Engineer: The target is the Flp pilus assembly complex ATPase component TadA: MVAALRTIMDPSLNIITVEDPVEYFIEGARQVKLNPKLDFEGALRAILRHDPDIVMVGEMRDKTTAEIAIKLANTGHLTLSTLHTNDAPSALSRLFKMGVEPFLIAYSVNIVVAQRLIRKLCTRCRAKVKDLDRVALGKLGLSEQEIDAGTFFRPVGCIDCLKGYKGRVAIHEALYFSRDIRQLILNAGDSINEEALRQMAIDNGMVTLRQRALDLLKTGVTSIDEVTAATSED

The starting nanobody, numbered sequentially along its chain, is: QVQLVESGGGLVQSGDSLRLSCTASGRSIILYVMGWYRQAPGKRRELVADIFIKPLINYADSVKGRFTISRDNTKDTVYLQMNSLKPEDTAVYYCNARDLRSGEDYWGKGTQVTVSS

Folding the sequences together gives this model.
Amino acid sequence: MVAALRTIMDPSLNIITVEDPVEYFIEGARQVKLNPKLDFEGALRAILRHDPDIVMVGEMRDKTTAEIAIKLANTGHLTLSTLHTNDAPSALSRLFKMGVEPFLIAYSVNIVVAQRLIRKLCTRCRAKVKDLDRVALGKLGLSEQEIDAGTFFRPVGCIDCLKGYKGRVAIHEALYFSRDIRQLILNAGDSINEEALRQMAIDNGMVTLRQRALDLLKTGVTSIDEVTAATSED
Amino acid sequence: QVQLVESGGGLVQSGDSLRLSCTASGRSIILYVMGWYRQAPGKRRELVADIFIKPLINYADSVKGRFTISRDNTKDTVYLQMNSLKPEDTAVYYCNARDLRSGEDYWGKGTQVTVSS
Repeated sequence: MVAALRTIMDPSLNIITVEDPVEYFIEGARQVKLNPKLDFEGALRAILRHDPDIVMVGEMRDKTTAEIAIKLANTGHLTLSTLHTNDAPSALSRLFKMGVEPFLIAYSVNIVVAQRLIRKLCTRCRAKVKDLDRVALGKLGLSEQEIDAGTFFRPVGCIDCLKGYKGRVAIHEALYFSRDIRQLILNAGDSINEEALRQMAIDNGMVTLRQRALDLLKTGVTSIDEVTAATSED
Repeated sequence: QVQLVESGGGLVQSGDSLRLSCTASGRSIILYVMGWYRQAPGKRRELVADIFIKPLINYADSVKGRFTISRDNTKDTVYLQMNSLKPEDTAVYYCNARDLRSGEDYWGKGTQVTVSS
């Protein structure tokens, strides 16, 4: 969340955070710490008086915090918050499991972003994979044309890296709430069909974490093992 | 509240390139997801590409590797660089702005792109 906020920072934007506790200093933002004298509802009212452009609510750990963040979002402010989930569709399931009303989710959330870090192969010692398992690569989601056109590497290890890897790169998937996504959420019973949600998002143009990772794989930025580990479904 | 004006469309031959521009007025686009959609005759409007911040960029499978979306927030302008154009890319191209605060969409009037074989 902090990295995303820094990316959109602009001196013309009024940015306020509400955190418990404040873990990282963010230059140019007003970071509000909750305490016994300032609960979340009190902070919310104070924030609204400042008419901020962006509000960040700390991690949503329970129904109460999630509904307060959603209430703040319904006031027309860009509201950012976090959940611990594996991917963008899973975030919606998490909100359902917390007991957040489906209509609140459907009409208050506008985007869900999932991020993963993938280790980069050391460019000094990485080695080309000569005997490609084309069936396995196809099962990961690569077409035969992509396999033929790609250059695939594996880690080796040298003095300049850690067991064949040096540095990391972020991959992201962004689930935008289109009308059909909102309708799917409203029609869900006790739980969201994550696979249906994922497929609808893909049909609407979402690039998945798996696909982002595969783009790195076929250009030799990372390895098959990293893609499998970072984007495997449980 | 946001007005979008597309430009850069035209008639080109297969394999050519075009660059579309969309300029917004009325509000800064900094808090908007900007996108390009297209609609061929008799077909549904489909996403071509969208962008919020640099790591949050999506492309349709049919244009991946050929098209590049970018934005210049200081000029309130979003671009679509279209390379290796095919007759299948023929459509009216629409600029879209989605307000992340409200979830509302704003649309341009569109610009025609025609790719002859």

Analyst: All structures and binding effects here are computed predictions, not measurements.

Engineer: Does F52L with I53M and G103N improve recognition of the target?

Analyst: No, predicted recognition worsens. In the binder's CDR2, F52 and I53 lie against target I8 and T7, while G103 in CDR3 grazes target N110 and R182. The variant has no reliable pose, so the responsible edit is unclear. The starting design remains the incumbent.

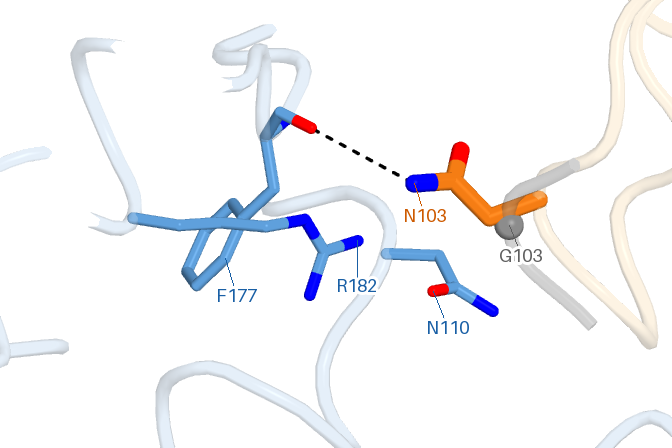
G103N near target N110, F177 and R182, with the old side chain gray, the new one orange and target residues blue. These views use one predicted model apiece and draw its polar contacts as dashes; only those that persist from model to model count as bonds in the text.

Engineer: What is the expected outcome of P55T, L56I and I57D?

Analyst: Likely impaired relative to the incumbent. In CDR2, P55 meets target H172, L56 meets target V113 and H172, and the I57 backbone hydrogen-bonds to target R212. Reshaping this stretch may disturb those contacts, though the variant cannot be placed with confidence.

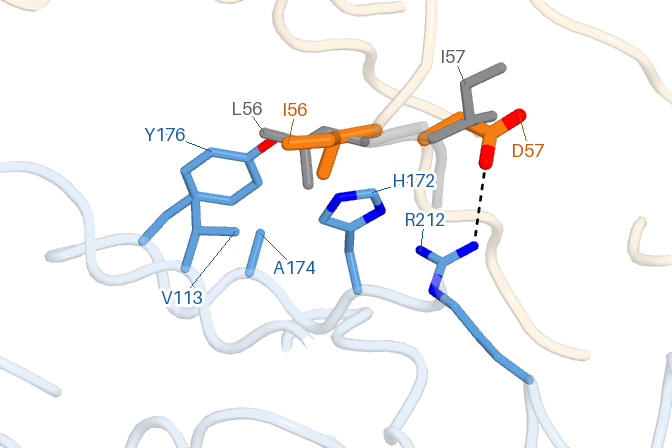
L56I and I57D with target V113, H172 and R212.

Engineer: Can a variant with L31G and L100S out-bind the incumbent?

Analyst: No, it is predicted to fall short. L31 in CDR1 rests on target I54, while L100 in CDR3 contacts target I111 and hydrogen-bonds through its backbone to target N110. No dependable pose emerges, plausibly because glycine and serine offer much less hydrophobic surface.

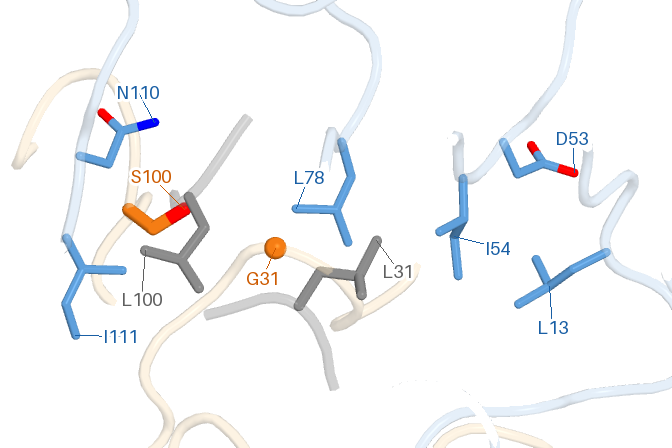
L31G and L100S with target I54, L78, N110 and I111.

Engineer: Do I30T, Y59A and R98K improve recognition?

Analyst: Yes, predicted recognition improves, making this the incumbent. In CDR1, I30 leans on target D10 and L13, whereas T30 only brushes L13. In CDR2, Y59 skims target G205 and V207, and A59 only V207. In CDR3, R98 grazes target Y176, while K98 has no steady partner. These thinner contacts do not explain the gain.

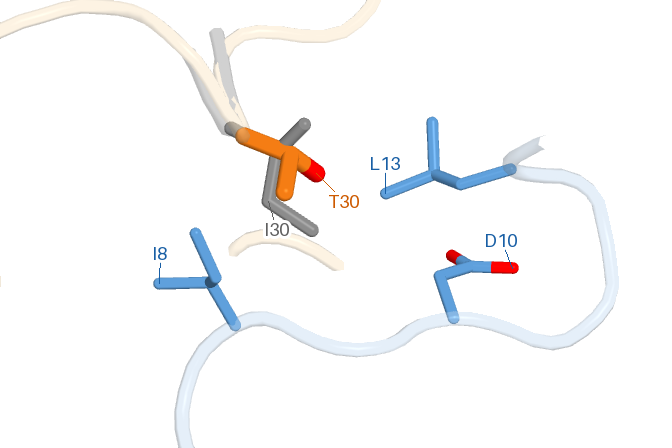
I30T with target I8, D10 and L13.

Engineer: How should T30M, N58V and S102T compare with that incumbent?

Analyst: Binding is expected to be impaired. Binder N58, in CDR2, hydrogen-bonds to target R212 and the backbone of target V207, which a valine side chain cannot do. Binder T30 and S102 touch the target only lightly, so I suspect N58V, but this step neither isolates it nor yields a trustworthy pose.

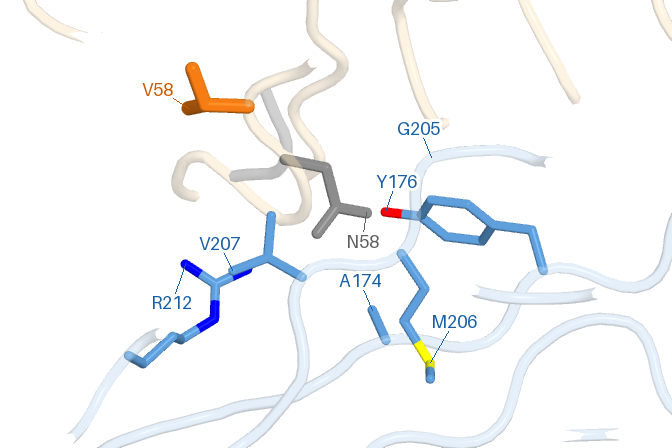
N58V, laid onto the earlier design's pose, with target G205, V207 and R212.

Engineer: Can the R101K variant out-bind the incumbent?

Analyst: No, it falls short in the prediction. At this CDR3 position, lysine lies against target H77 and L78 just as arginine does, but binder N58 loses its packing against target V207. Arginine's broad, flat guanidinium group may seat the nanobody better.

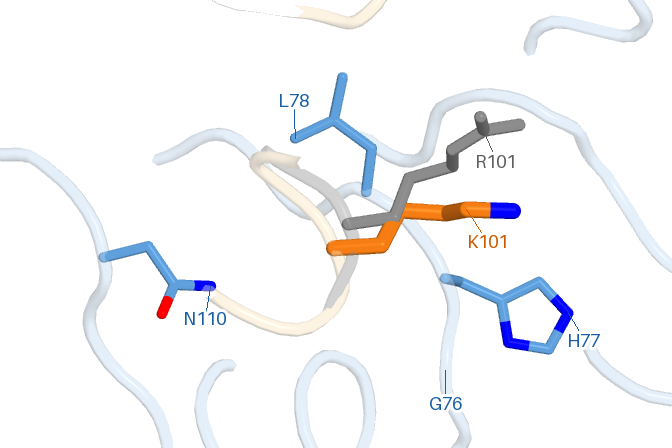
R101K with target G76, H77 and L78.

Engineer: Do I53Q and N58Q confer improved recognition?

Analyst: Yes, modelled recognition improves, and both edits carry forward. Binder position 53 shifts from target T7 to I8 on the same helix. Binder Q58 keeps the packing and hydrogen bond with target V207 but gives up the bond to target R212. The longer amide may fit better, although either edit could supply the gain.

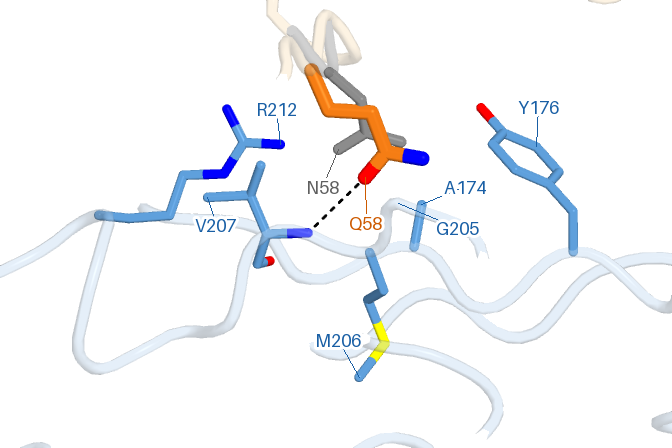
N58Q with target G205, V207 and R212.

Engineer: What is the expected outcome of L56I alone?

Analyst: Likely impaired relative to the incumbent. Both side chains sit against target strand residues V113 and H172, so the contacts show no cause. Isoleucine branches closer to the backbone, and that shape may suit this surface less well.

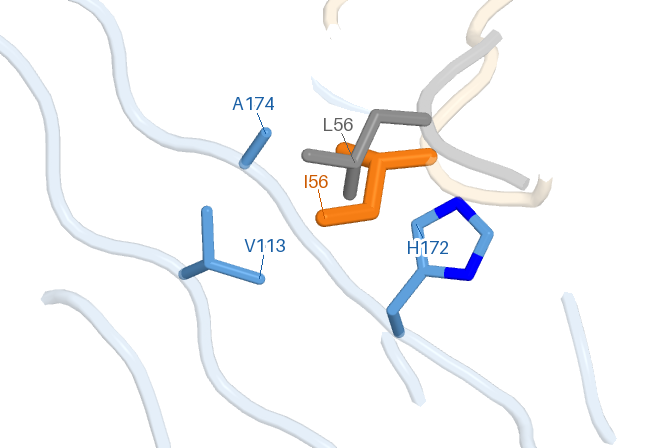
L56I with target V113, H172 and A174.

Engineer: Can F52L with Q58Y out-bind the incumbent?

Analyst: No, it is predicted to fall far short. The binder loses the ring resting on target I8 and the glutamine that bonds to the backbone of target V207. Tyrosine may be too bulky there, but without a settled pose that is conjecture.

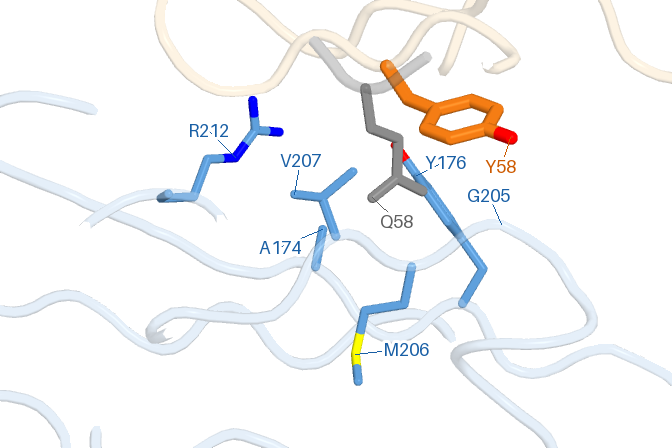
Q58Y with target Y176, V207 and R212.

Engineer: Do F52Y, L56Y and G103R improve recognition?

Analyst: No, computed recognition worsens greatly. All three enlarge binder residues: F52 beside target I8, L56 against target V113 and H172, and G103 near target N110 and R182. Crowding or repulsion between arginines could contribute, though the new contacts are uncertain.

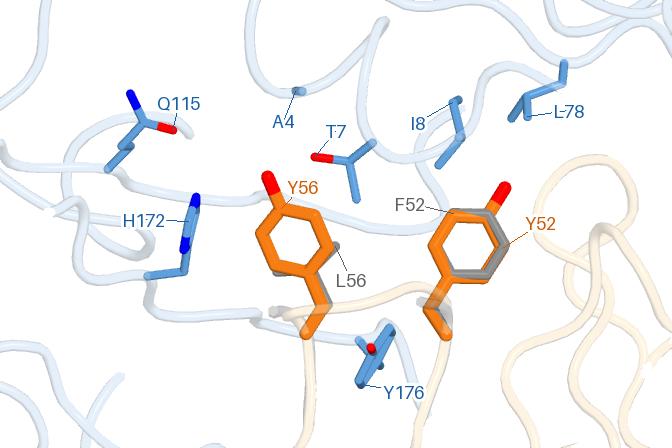
F52Y and L56Y, laid onto the earlier design's pose, with target I8, Q115 and H172.

Engineer: What binding outcome is expected for V33P?

Analyst: Likely improved, and it becomes the incumbent. In CDR1, proline keeps valine's contact with target Y176. Binder L100 gains packing against target N110, while binder F52 and Q58 lose theirs against target I8 and V207. Proline restricts the backbone and often pairs well with aromatic rings, so it may subtly reseat the nanobody.

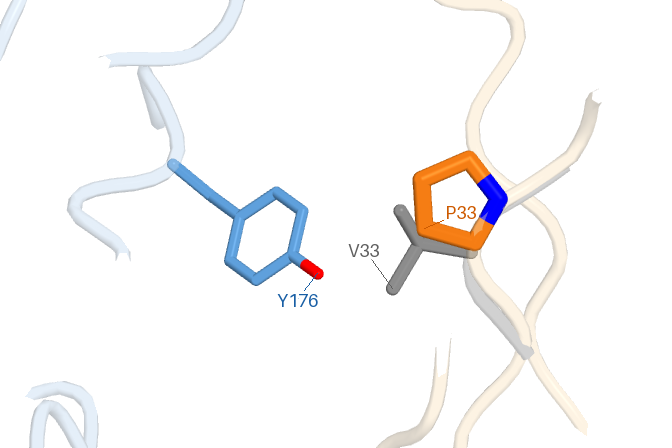
V33P with target Y176.

Engineer: Can L100H with G103N out-bind that design?

Analyst: No, the prediction puts it far behind. Binder L100 contacts target L78, N110 and I111, with a backbone hydrogen bond to N110; histidine retains only L78. Binder R101 also loses target H77 and L78. Binder N103 gains packing and a hydrogen bond with target R182, apparently too little to offset those CDR3 losses.

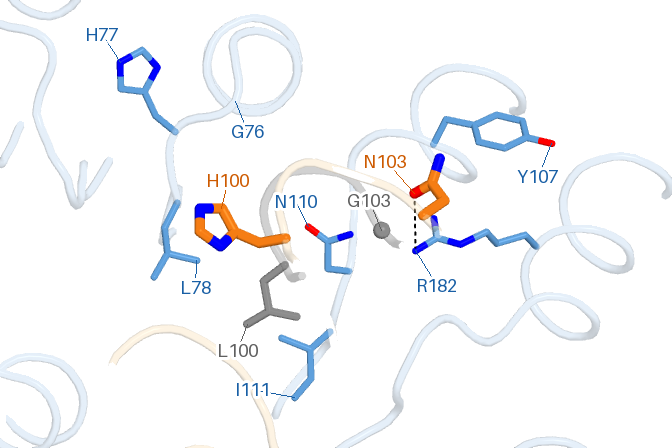
L100H and G103N with target H77, L78, N110, I111 and R182.

Engineer: Do D50I and I57Y confer better recognition?

Analyst: No, predicted recognition is much worse. In the incumbent's CDR2, D50 only brushes target Y176, and I57 bonds to target R212 through its backbone. The variant finds no convincing placement, so the contacts leave this step unexplained.

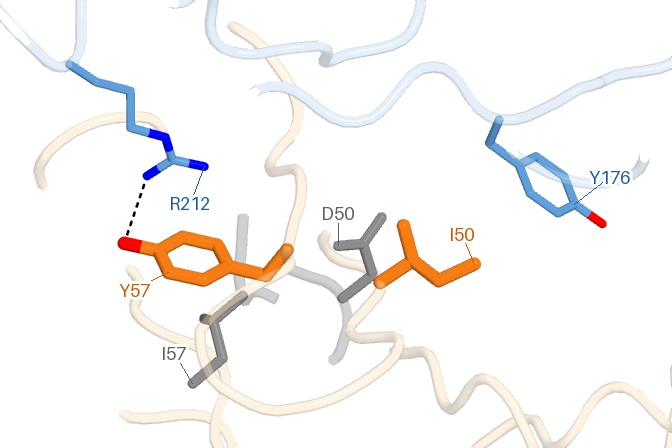
D50I and I57Y with target Y176 and R212.

Engineer: How is Q58H expected to fare against the incumbent?

Analyst: Likely severely impaired. Binder Q58 hydrogen-bonds to the backbone of target V207, and histidine alone is enough to leave the pose unresolved. Its rigid ring may be unable to reproduce the bond that both asparagine and glutamine make.

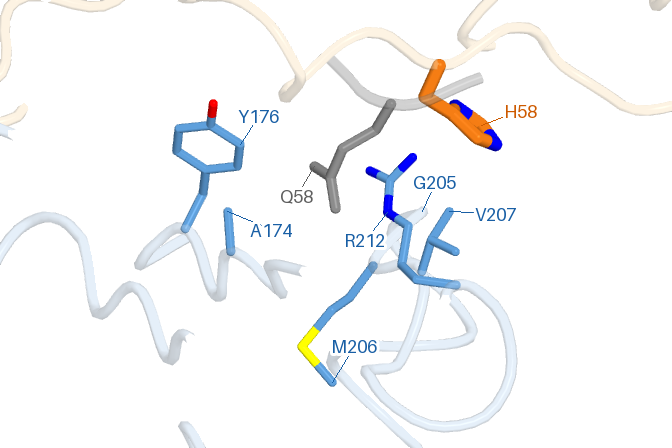
Q58H with target G205, V207 and R212.

Engineer: Can the I57Q variant out-bind the incumbent?

Analyst: No, it is modelled to fall far short. Its backbone hydrogen bond to target R212 survives, so the contacts do not account for the drop. Isoleucine may support the shape of CDR2, which would also fit the poorer variants containing aspartate or tyrosine here.

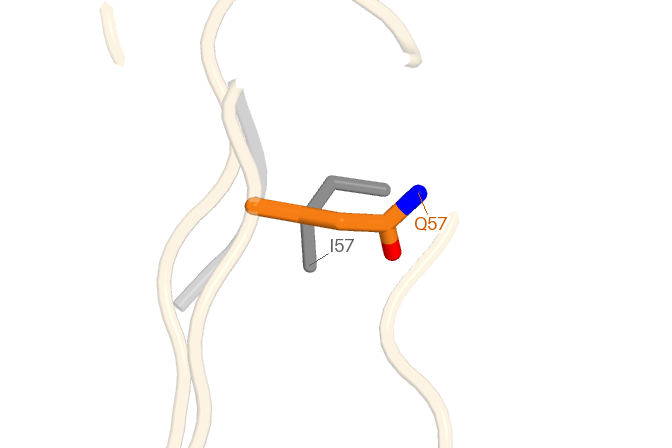
Close-up of I57Q, with no target residue near enough to be drawn.

Engineer: Which design is best overall?

Analyst: The incumbent carrying I30T, V33P, I53Q, N58Q, Y59A and R98K has a confidently modelled interface and is predicted to bind far better than the start: QVQLVESGGGLVQSGDSLRLSCTASGRSITLYPMGWYRQAPGKRRELVADIFQKPLIQAADSVKGRFTISRDNTKDTVYLQMNSLKPEDTAVYYCNAKDLRSGEDYWGKGTQVTVSS

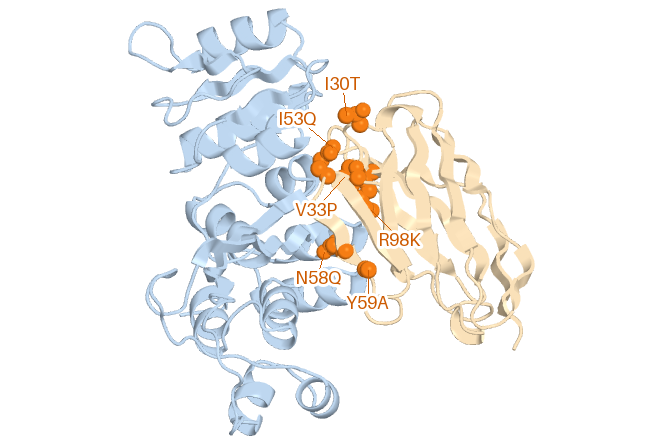
The whole final complex, with the target pale blue, the binder pale orange and side chains that differ from the start as orange spheres.

Engineer: What does this target want from a binder?

Analyst: The predictions favor hydrophobic side chains of particular shapes: binder L31 on target I54 and L78, P33 on target Y176, P55 and L56 around target H172, and L100 across target L78, N110 and I111. Among polar groups, they favor an amide at binder 58 for the backbone of target V207, best as glutamine alongside binder Q53, and arginine at binder 101 against target G76, H77 and L78. They also prefer isoleucine at binder 57, although its bond to target R212 comes from the backbone.

In the final model, binder K98 also meets target Y176, framework L47 touches target G205, and framework K64 forms a salt bridge with target D215, but no step isolates their value.

The predictions disfavor Q58H, I57Q and even the conservative L56I and R101K, each on its own. Combined edits also suggest avoiding polar replacements for binder L100, valine or tyrosine at 58, and changes to binder F52.